Mutations in a nanobody designed against a PucR helix-turn-helix domain-containing protein

The target is a PucR C-terminal helix-turn-helix domain-containing protein from an Actinomycetes bacterium. The site spans helices and loops, with an acidic stretch alongside a surface of histidine, threonine, tyrosine and arginine residues.

Target sequence: MTDRPDELQRFYSETLEPLIAYDEQYETELVQTLETFLDRDGNVAQTAQRLYTHRHTVRYRLERVRELSGLDVGSSDGRERLSLGLKAMRVLGIAAPRGPATEAGAEAGRVPGGPQDRQR

Starting nanobody sequence: QVQLVESGGGLVQAGGSLRLSCAASGFDIIHYLIYWYRQAPGKEREWVAAISGDGGMIEYADSVKGRFTISRDNAKNTVYLQMNSLKPEDTAVYYCYVDSRRGYWGQGTQVTVSA

Co-folded model of the target and the binder:
């Protein structure tokens, strides 16, 4: 964590702010997907399970993260910087949008993204 | 309001073709991953095909690969599923689903393939 709040704000603005803005504008879950992916040690299938969505959705959202932030979750540097961006967001008191994907899954009974994933 | 409306279902003989449409209103499909799912009686709902709005991703379930083609017309805000060489096991209600925070399903359209 940095010693300077203005440096923390700049880092957040360069990494996470584009994702937050996109999520709010288009009602997407890029930030939540990124958080979950990093929390599940980069496991796409577990991320999809946790989010009640399909693994293709997770991969698509992470590609959007790369396009909007310029940082790739597939690289060590990209993951480290994005993880730091998420921590900066929390220290700054910025809430990530959270979707009702769990509510939609509960209403429908079963979620898309069940165990049809053939990945090993 | 956000709405997805499927159409184009019907009764067809095995080997035949149908084209399904999923017309969206209340949002622009270009920003999302759009799925076709299907559910046969007594079975779990299963994904069939997916297409991204920016054209970067198209995927198919193994059971339909080579027979079904997903496409989109962004000007009409519509996604299509061209289904060729239909088999009785393709009989199901077909749903479109938009991958957004809330997630939205269409009402479904019945496809029945007779032997």
């Amino acid at each position: 964590m940095t010693d300077r709040p203005d440096e923390l704000q700049r880092f957040y603005s360069e990494t996470l702010e584009p994702l937050i803005a996109y999520d709010e504008q288009y009602e997407t879950e890029l930030v939540q997907t990124l958080e979950t992916f990093l929390d599940r040690d980069g496991n796409v299938a577990q991320t999809a399970q946790r989010l009640y969505t399909h693994r293709h959705t997770v991969r698509y959202r992470l590609e959007r993260v790369r396009e909007l932030s310029g940082l790739d979750v597939g690289s060590s540097d990209g993951r480290e910087r994005l993880s730091l961006g998420l921590k900066a967001m929390r220290v700054l008191g910025i809430a990530a949008p959270r979707g009702p994907a769990t509510e939609a899954g509960a209403e429908a009974g079963r979620v898309p993204g069940g165990p049809q994933d053939r990945q090993r | 309001q956000v709405q997805l409306v499927e159409s184009g279902g019907g009764l067809v003989q095995a080997g035949g073709s149908l084209r399904l449409s999923c017309a969206a209103s209340g949002f622009d499909i270009i920003h999302y991953l759009i799925y076709w799912y299907r559910q046969a009686p007594g079975k779990e709902r299963e994904w069939v095909a997916a297409i991204s709005g920016d054209g970067g991703m198209i995927e198919y379930a193994d059971s339909v690969k080579g027979r079904f083609t997903i496409s989109r017309d962004n000007a009409k805000n519509t996604v299509y599923l061209q289904m060729n060489s239909l088999k009785p096991e393709d009989t199901a209600v077909y749903y479109c689903y938009v991958d957004s925070r809330r997630g939205y399903w269409g009402q479904g359209t019945q496809v029945t393939v007779s032997a």

Nothing here has been measured; all structures and effects on binding are computational predictions.

At the start, binder H31 and Y32 in CDR1 lie against target Y26. Binder L33, Y35 and W47 together cover target H54, H56, T57 and Y60, with further contacts from CDR2. In CDR3, binder D99 pairs with target R61, and binder R101 runs along the target's E27–E29 loop. Each variant is built on and compared with the reference, the best design so far, which is initially the starting nanobody. All mutations are in the binder.

With Y32→V, S52→V and R102→N, one in each CDR, the binder is expected to bind less tightly. Binder Y32 contacts target Y26 and T28 and hydrogen-bonds to the Y26 backbone, whereas the short, nonpolar valine makes no lasting contact. Binder V52 still meets target Y60, while N102 gives up the contact with target P100. New bonds from binder D99 and S100 to target R110 apparently do not compensate, though no single mutation can be blamed.

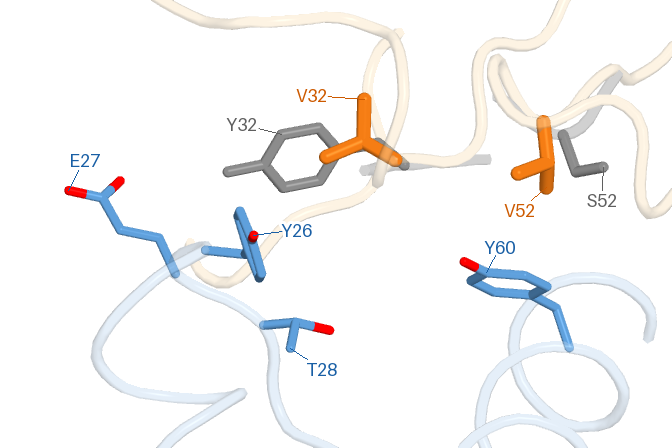
Y32→V and S52→V, with old side chains in gray, new ones in orange and target Y26, E27, T28 and Y60 in blue. These views use one predicted model apiece and draw its polar contacts as dashes; a bond that most other predictions lack is treated as absent in the text.

The predicted effect of Y32→R, Y35→S and R101→H on binding is strongly negative. In the reference, these residues hydrogen-bond to three parts of the target: Y26, T57 and the acidic stretch, respectively. The variant cannot be placed reliably, so its contacts are unknown, but disturbing all three attachments at once is a plausible cause.

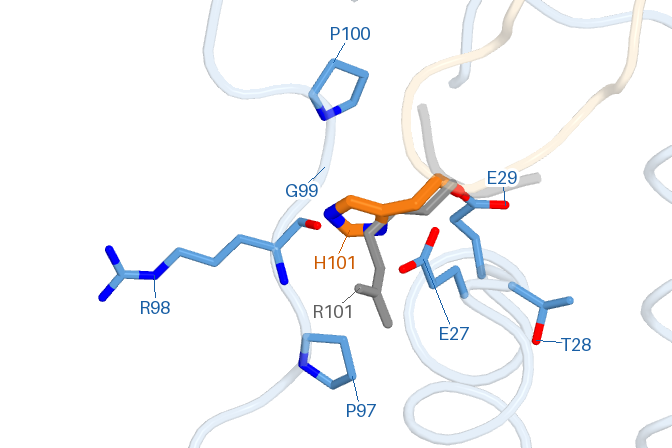
R101→H with target E27–E29 and P97–P100.

In this model, D99→E and S100→P in CDR3 appear to leave the binder better at binding the target. The longer E99 trades the aspartate's contact with target T57 and salt bridge to R61 for a hydrogen bond to target T53 and a backbone hydrogen bond to R61. Binder P100 rests against target E27, which serine only grazes, and also bonds to R61 through the backbone. As the nanobody shifts, its R101 gains a salt bridge to target E29, while contacts with target R98 and G99 lapse. Proline may stiffen the loop in a useful shape, but the two contributions are not separated. This variant becomes the reference.

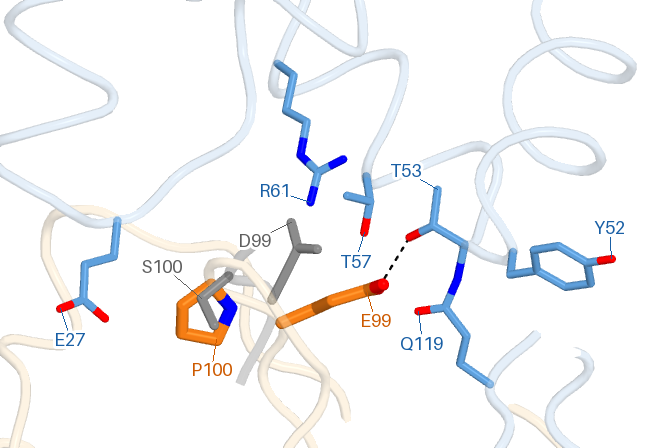
D99→E and S100→P with target E27, T53, T57 and R61.

With E99→S, the binder is expected to bind much less tightly. Serine keeps the backbone bond to target R61 but loses the hydrogen bond to target T53, and binder P100 moves off target E27. The size of the penalty suggests that glutamate's reach, its charge or both matter here.

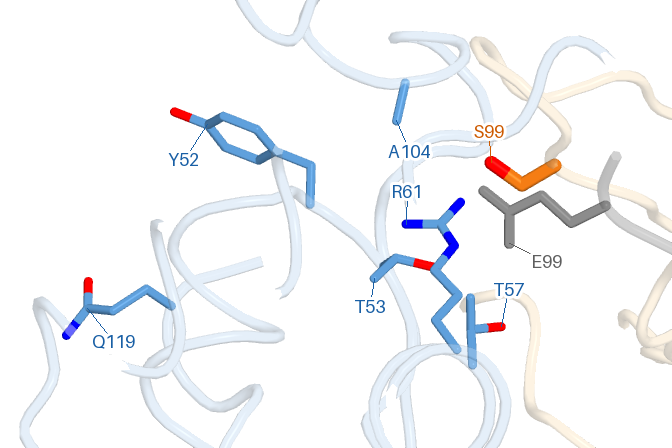
E99→S with target Y52, T53, T57 and R61.

The computed effect of S52→R on binding is about neutral. This CDR2 residue stays against target Y60 and gains salt bridges to target E63 and E67, but it also brings a positive charge close to target R64. Repulsion and the cost of immobilizing a long side chain may cancel the gain. The reference keeps serine.

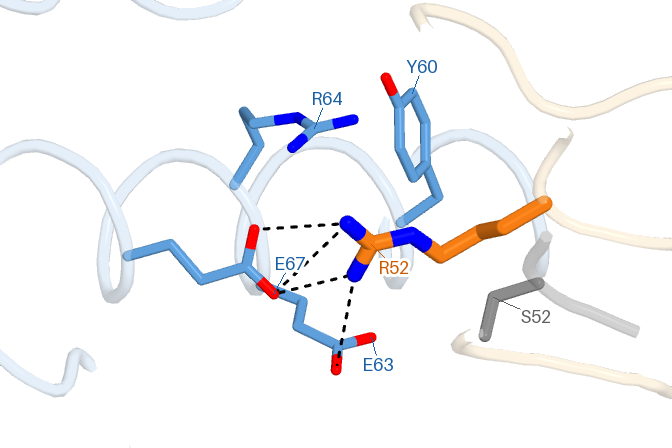
S52→R with target Y60, E63, R64 and E67.

In this model, H31→R appears to make the binder worse at binding the target. Both residues contact target Y26 from CDR1, so the contacts offer no clear explanation. A ring may simply fit against that tyrosine better than a flexible, charged chain.

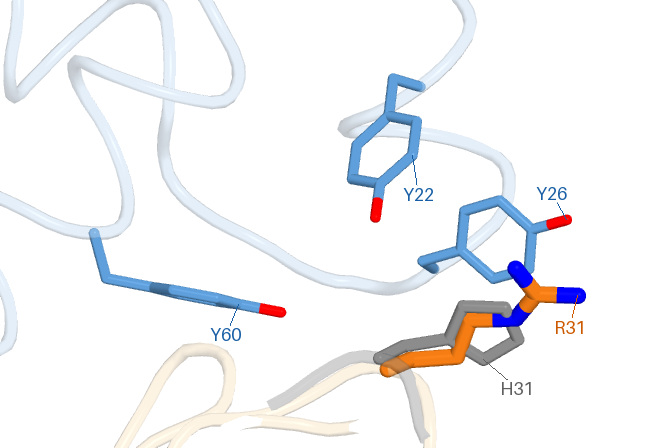
H31→R with target Y22, Y26 and Y60.

With L33→I, M57→W and P100→Y, binding is expected to be far weaker, and no dependable arrangement of the complex emerges. In the reference, binder L33 and M57 both lie against target H56 and Y60, while binder P100 meets target E27. Altered branching and a bulky indole could spoil the fit at the first patch, and tyrosine could reshape CDR3, but these possibilities cannot be told apart.

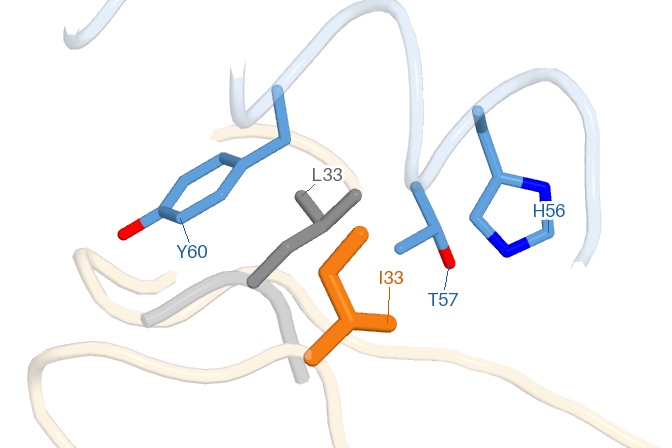
L33→I with target H56, T57 and Y60.

The modelled effect of G103→A on binding is essentially neutral. This CDR3 glycine has no persistent target contact, and alanine only brushes target R110. An added methyl group seems to be tolerated without contributing much, and it is not carried forward.

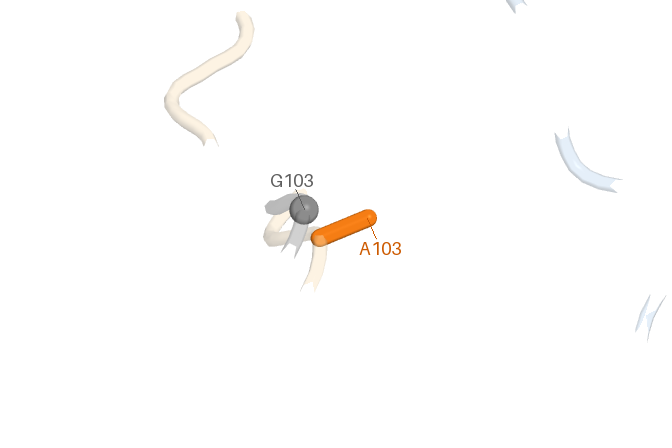
G103→A, with no target residue near enough to be drawn.

In this model, S52→W appears to leave the binder much worse at binding the target. Tryptophan contacts target Y60 and E63, but the nanobody shifts and its M57 loses contact with Y60. Since the long arginine is tolerated here, the likely difficulty is the broad, rigid ring, which may displace a neighbor.

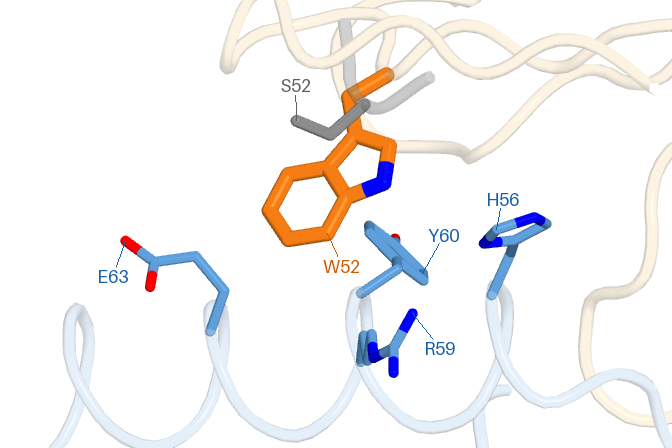
S52→W with target H56, R59, Y60 and E63.

With L33→N, Y35→F and R101→K, the binder is predicted to bind far less tightly, and its position on the target becomes uncertain. Asparagine puts a polar group where leucine meets target H56 and Y60. Phenylalanine lacks the hydroxyl available for bonding to target T57, and lysine keeps the charge but not the guanidinium group suited to bridging backbone carbonyls in the acidic stretch. Any of these could contribute, even the two that look conservative.

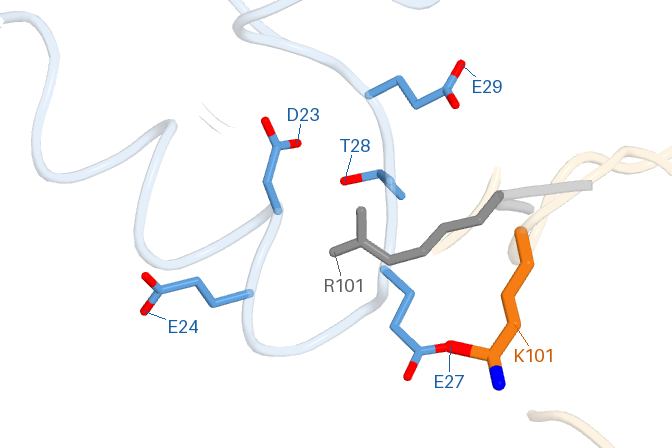
R101→K with target D23, E24, E27, T28 and E29.

The predicted effect of I30→G, L33→W and S52→R on binding is strongly negative, again without a trustworthy placement. Binder I30 only skims target Y60, and S52→R alone is about neutral. Suspicion therefore falls on tryptophan crowding target H56 and Y60, although glycine could also loosen CDR1.

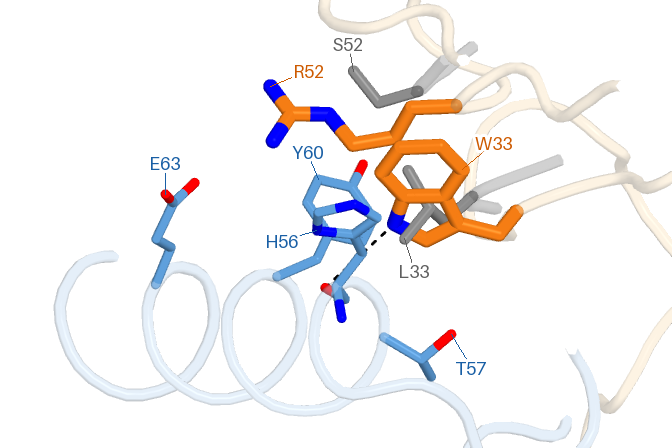
L33→W and S52→R with target H56, T57, Y60 and E63.

In this model, Y35→Q appears to weaken binding. The CDR1 tyrosine lies against target H54 and H56 and hydrogen-bonds to both the side chain and backbone of target T57. Glutamine retains a bond to T57 but loses the backbone bond and the histidine contacts, and binder P100 disengages from target E27 and R61. Despite new contacts elsewhere, a polar group alone seems a poor substitute for a ring bearing a hydroxyl.

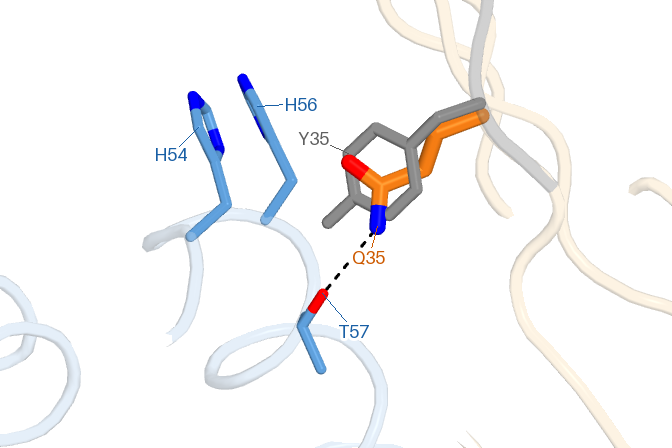
Y35→Q with target H54, H56 and T57.

With E99→K and G103→L in CDR3, the binder is expected to bind much more weakly. Its orientation is unresolved, so any explanation rests on the reference. Lysine replaces the hydrogen-bond partner of target T53 and would put a positive charge near target R61. That fits the penalty for E99→S, but leucine may add a cost of its own.

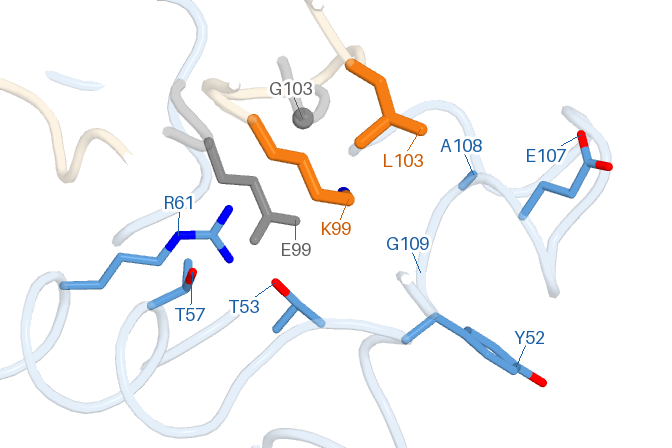
E99→K and G103→L with target Y52, T53, T57, R61 and E107–G109.

The computed effect of I30→F and R101→N on binding is negative. Binder position 30 remains at the margin of the interface. Binder N101 contacts and hydrogen-bonds to target E27, but lacks arginine's bonds to the target D23 and T28 backbones and its salt bridge to E29. Binder P100 also loses its contacts, although E99 gains a salt bridge to target R61. The shorter, uncharged residue at 101 is the likelier cause.

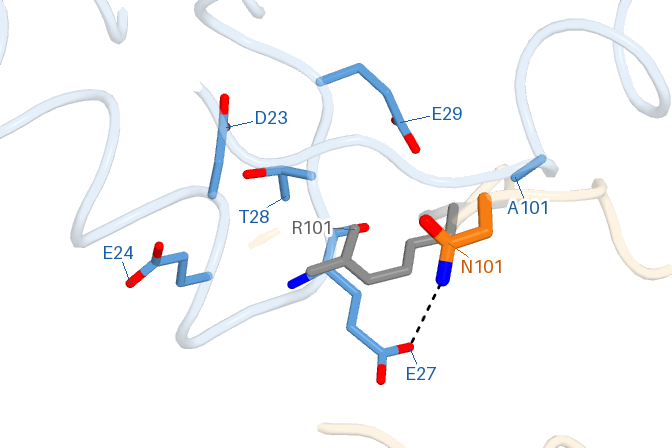
R101→N with target D23, E24, E27, T28 and E29.

In this model, I30→S, D54→N and E99→D appear to leave the binder worse at binding the target. Binder positions 30 and 54 make little or no contact before or after, and D99 keeps the bonds to target T53 and R61, so the mutated sites explain little. The cost may be indirect: as the nanobody shifts, its P100 leaves target E27 and its R101 loses the salt bridge to target E29.

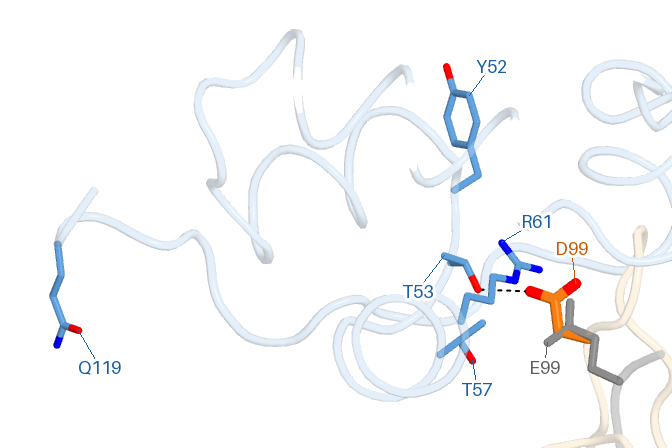
E99→D with target Y52, T53, T57 and R61.

With R101→Y, the binder is expected to bind less tightly. Tyrosine lies along target E27–E29 and reaches target G99 and P100, but it makes none of arginine's hydrogen bonds and cannot form the salt bridge. Binder E99 and P100 also lose their backbone bonds to target R61. Covering this acidic loop appears insufficient without matching its polar groups.

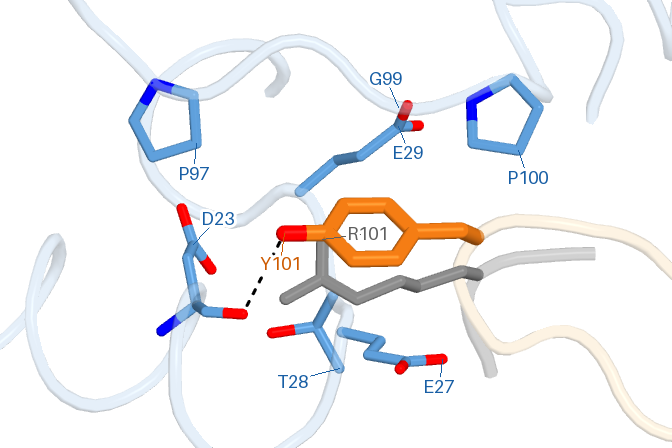
R101→Y with target D23, E27–E29, G99 and P100.

The predicted effect of P100→R on binding is positive. Arginine preserves the contact with target E27 and the backbone bond to target R61, and adds a salt bridge to E27. Elsewhere, binder Y37 meets target V111 and binder E99 loses its backbone bond to R61. Another positive charge facing the acidic loop probably outweighs any rigidity that proline supplies. This variant becomes the reference.

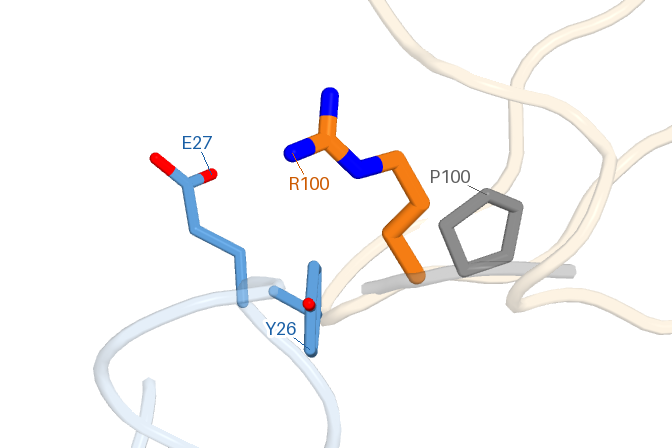
P100→R with target Y26 and E27.

In this model, H31→Y, S52→A and G103→R appear to improve binding. Binder Y31 keeps a ring against target Y26 and a backbone bond to Y60, though the bond to target Y22 is lost. Binder A52 remains small and in contact with target Y60. The clearest addition is binder R103, which lies against target Y52 and hydrogen-bonds to its backbone, where glycine offers no lasting contact. Binder E99 also gains a salt bridge to target R61. Credit cannot be divided among the three mutations, and all are carried forward.

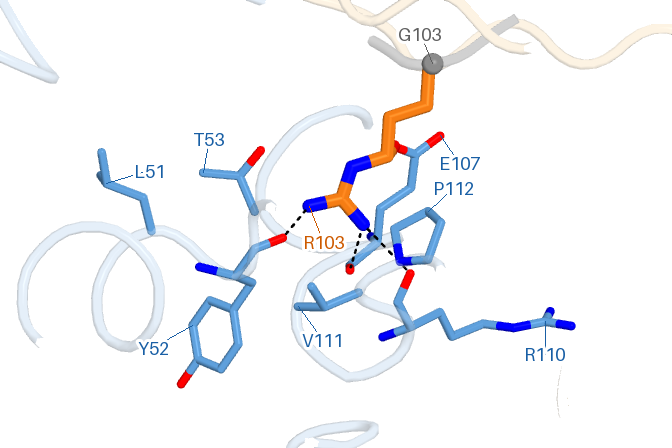
G103→R with target L51, Y52, T53 and R110–P112.

This last variant is the best design overall. It differs from the start by H31→Y, S52→A, D99→E, S100→R and G103→R, and is predicted to bind far better, with a confidently modelled interface.

Final nanobody sequence: QVQLVESGGGLVQAGGSLRLSCAASGFDIIYYLIYWYRQAPGKEREWVAAIAGDGGMIEYADSVKGRFTISRDNAKNTVYLQMNSLKPEDTAVYYCYVERRRRYWGQGTQVTVSA

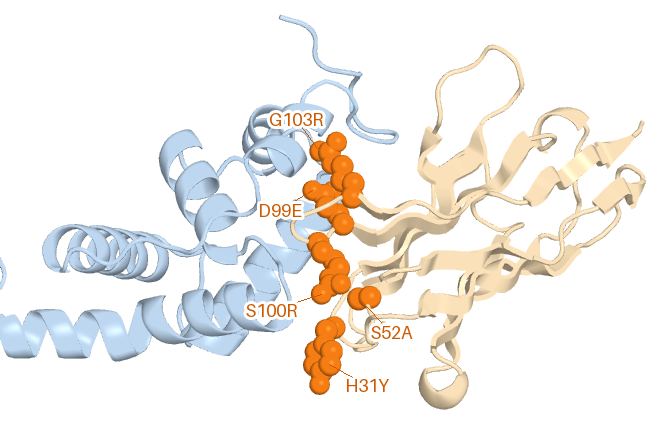
The whole final complex, with the target in pale blue, the binder in pale orange and side chains that differ from the start as orange spheres.

The predictions favor a CDR3 whose charges match the target locally. Arginines at binder positions 100 and 101 pair with target E27 and E29, and R101 also hydrogen-bonds to the loop's backbone. Immediately beside them, binder position 99 favors glutamate, facing target T53 and R61. On the neighboring surface, binder position 35 favors tyrosine, with its ring against target H54 and H56 and its hydroxyl available to T57.

Support for other choices comes only from combined mutations. These include tyrosines at binder positions 31 and 32 against target Y26, leucine at 33 and methionine at 57 over target Y60, alanine at 52 beside them, and arginine at 103 against target Y52. The predictions argue against a bulky ring at binder position 52, arginine at 31, glutamine at 35, serine or probably a positive charge at 99, and an uncharged residue at 101. They favor additions that leave binder Y35 and the CDR3 contacts with the acidic loop in place.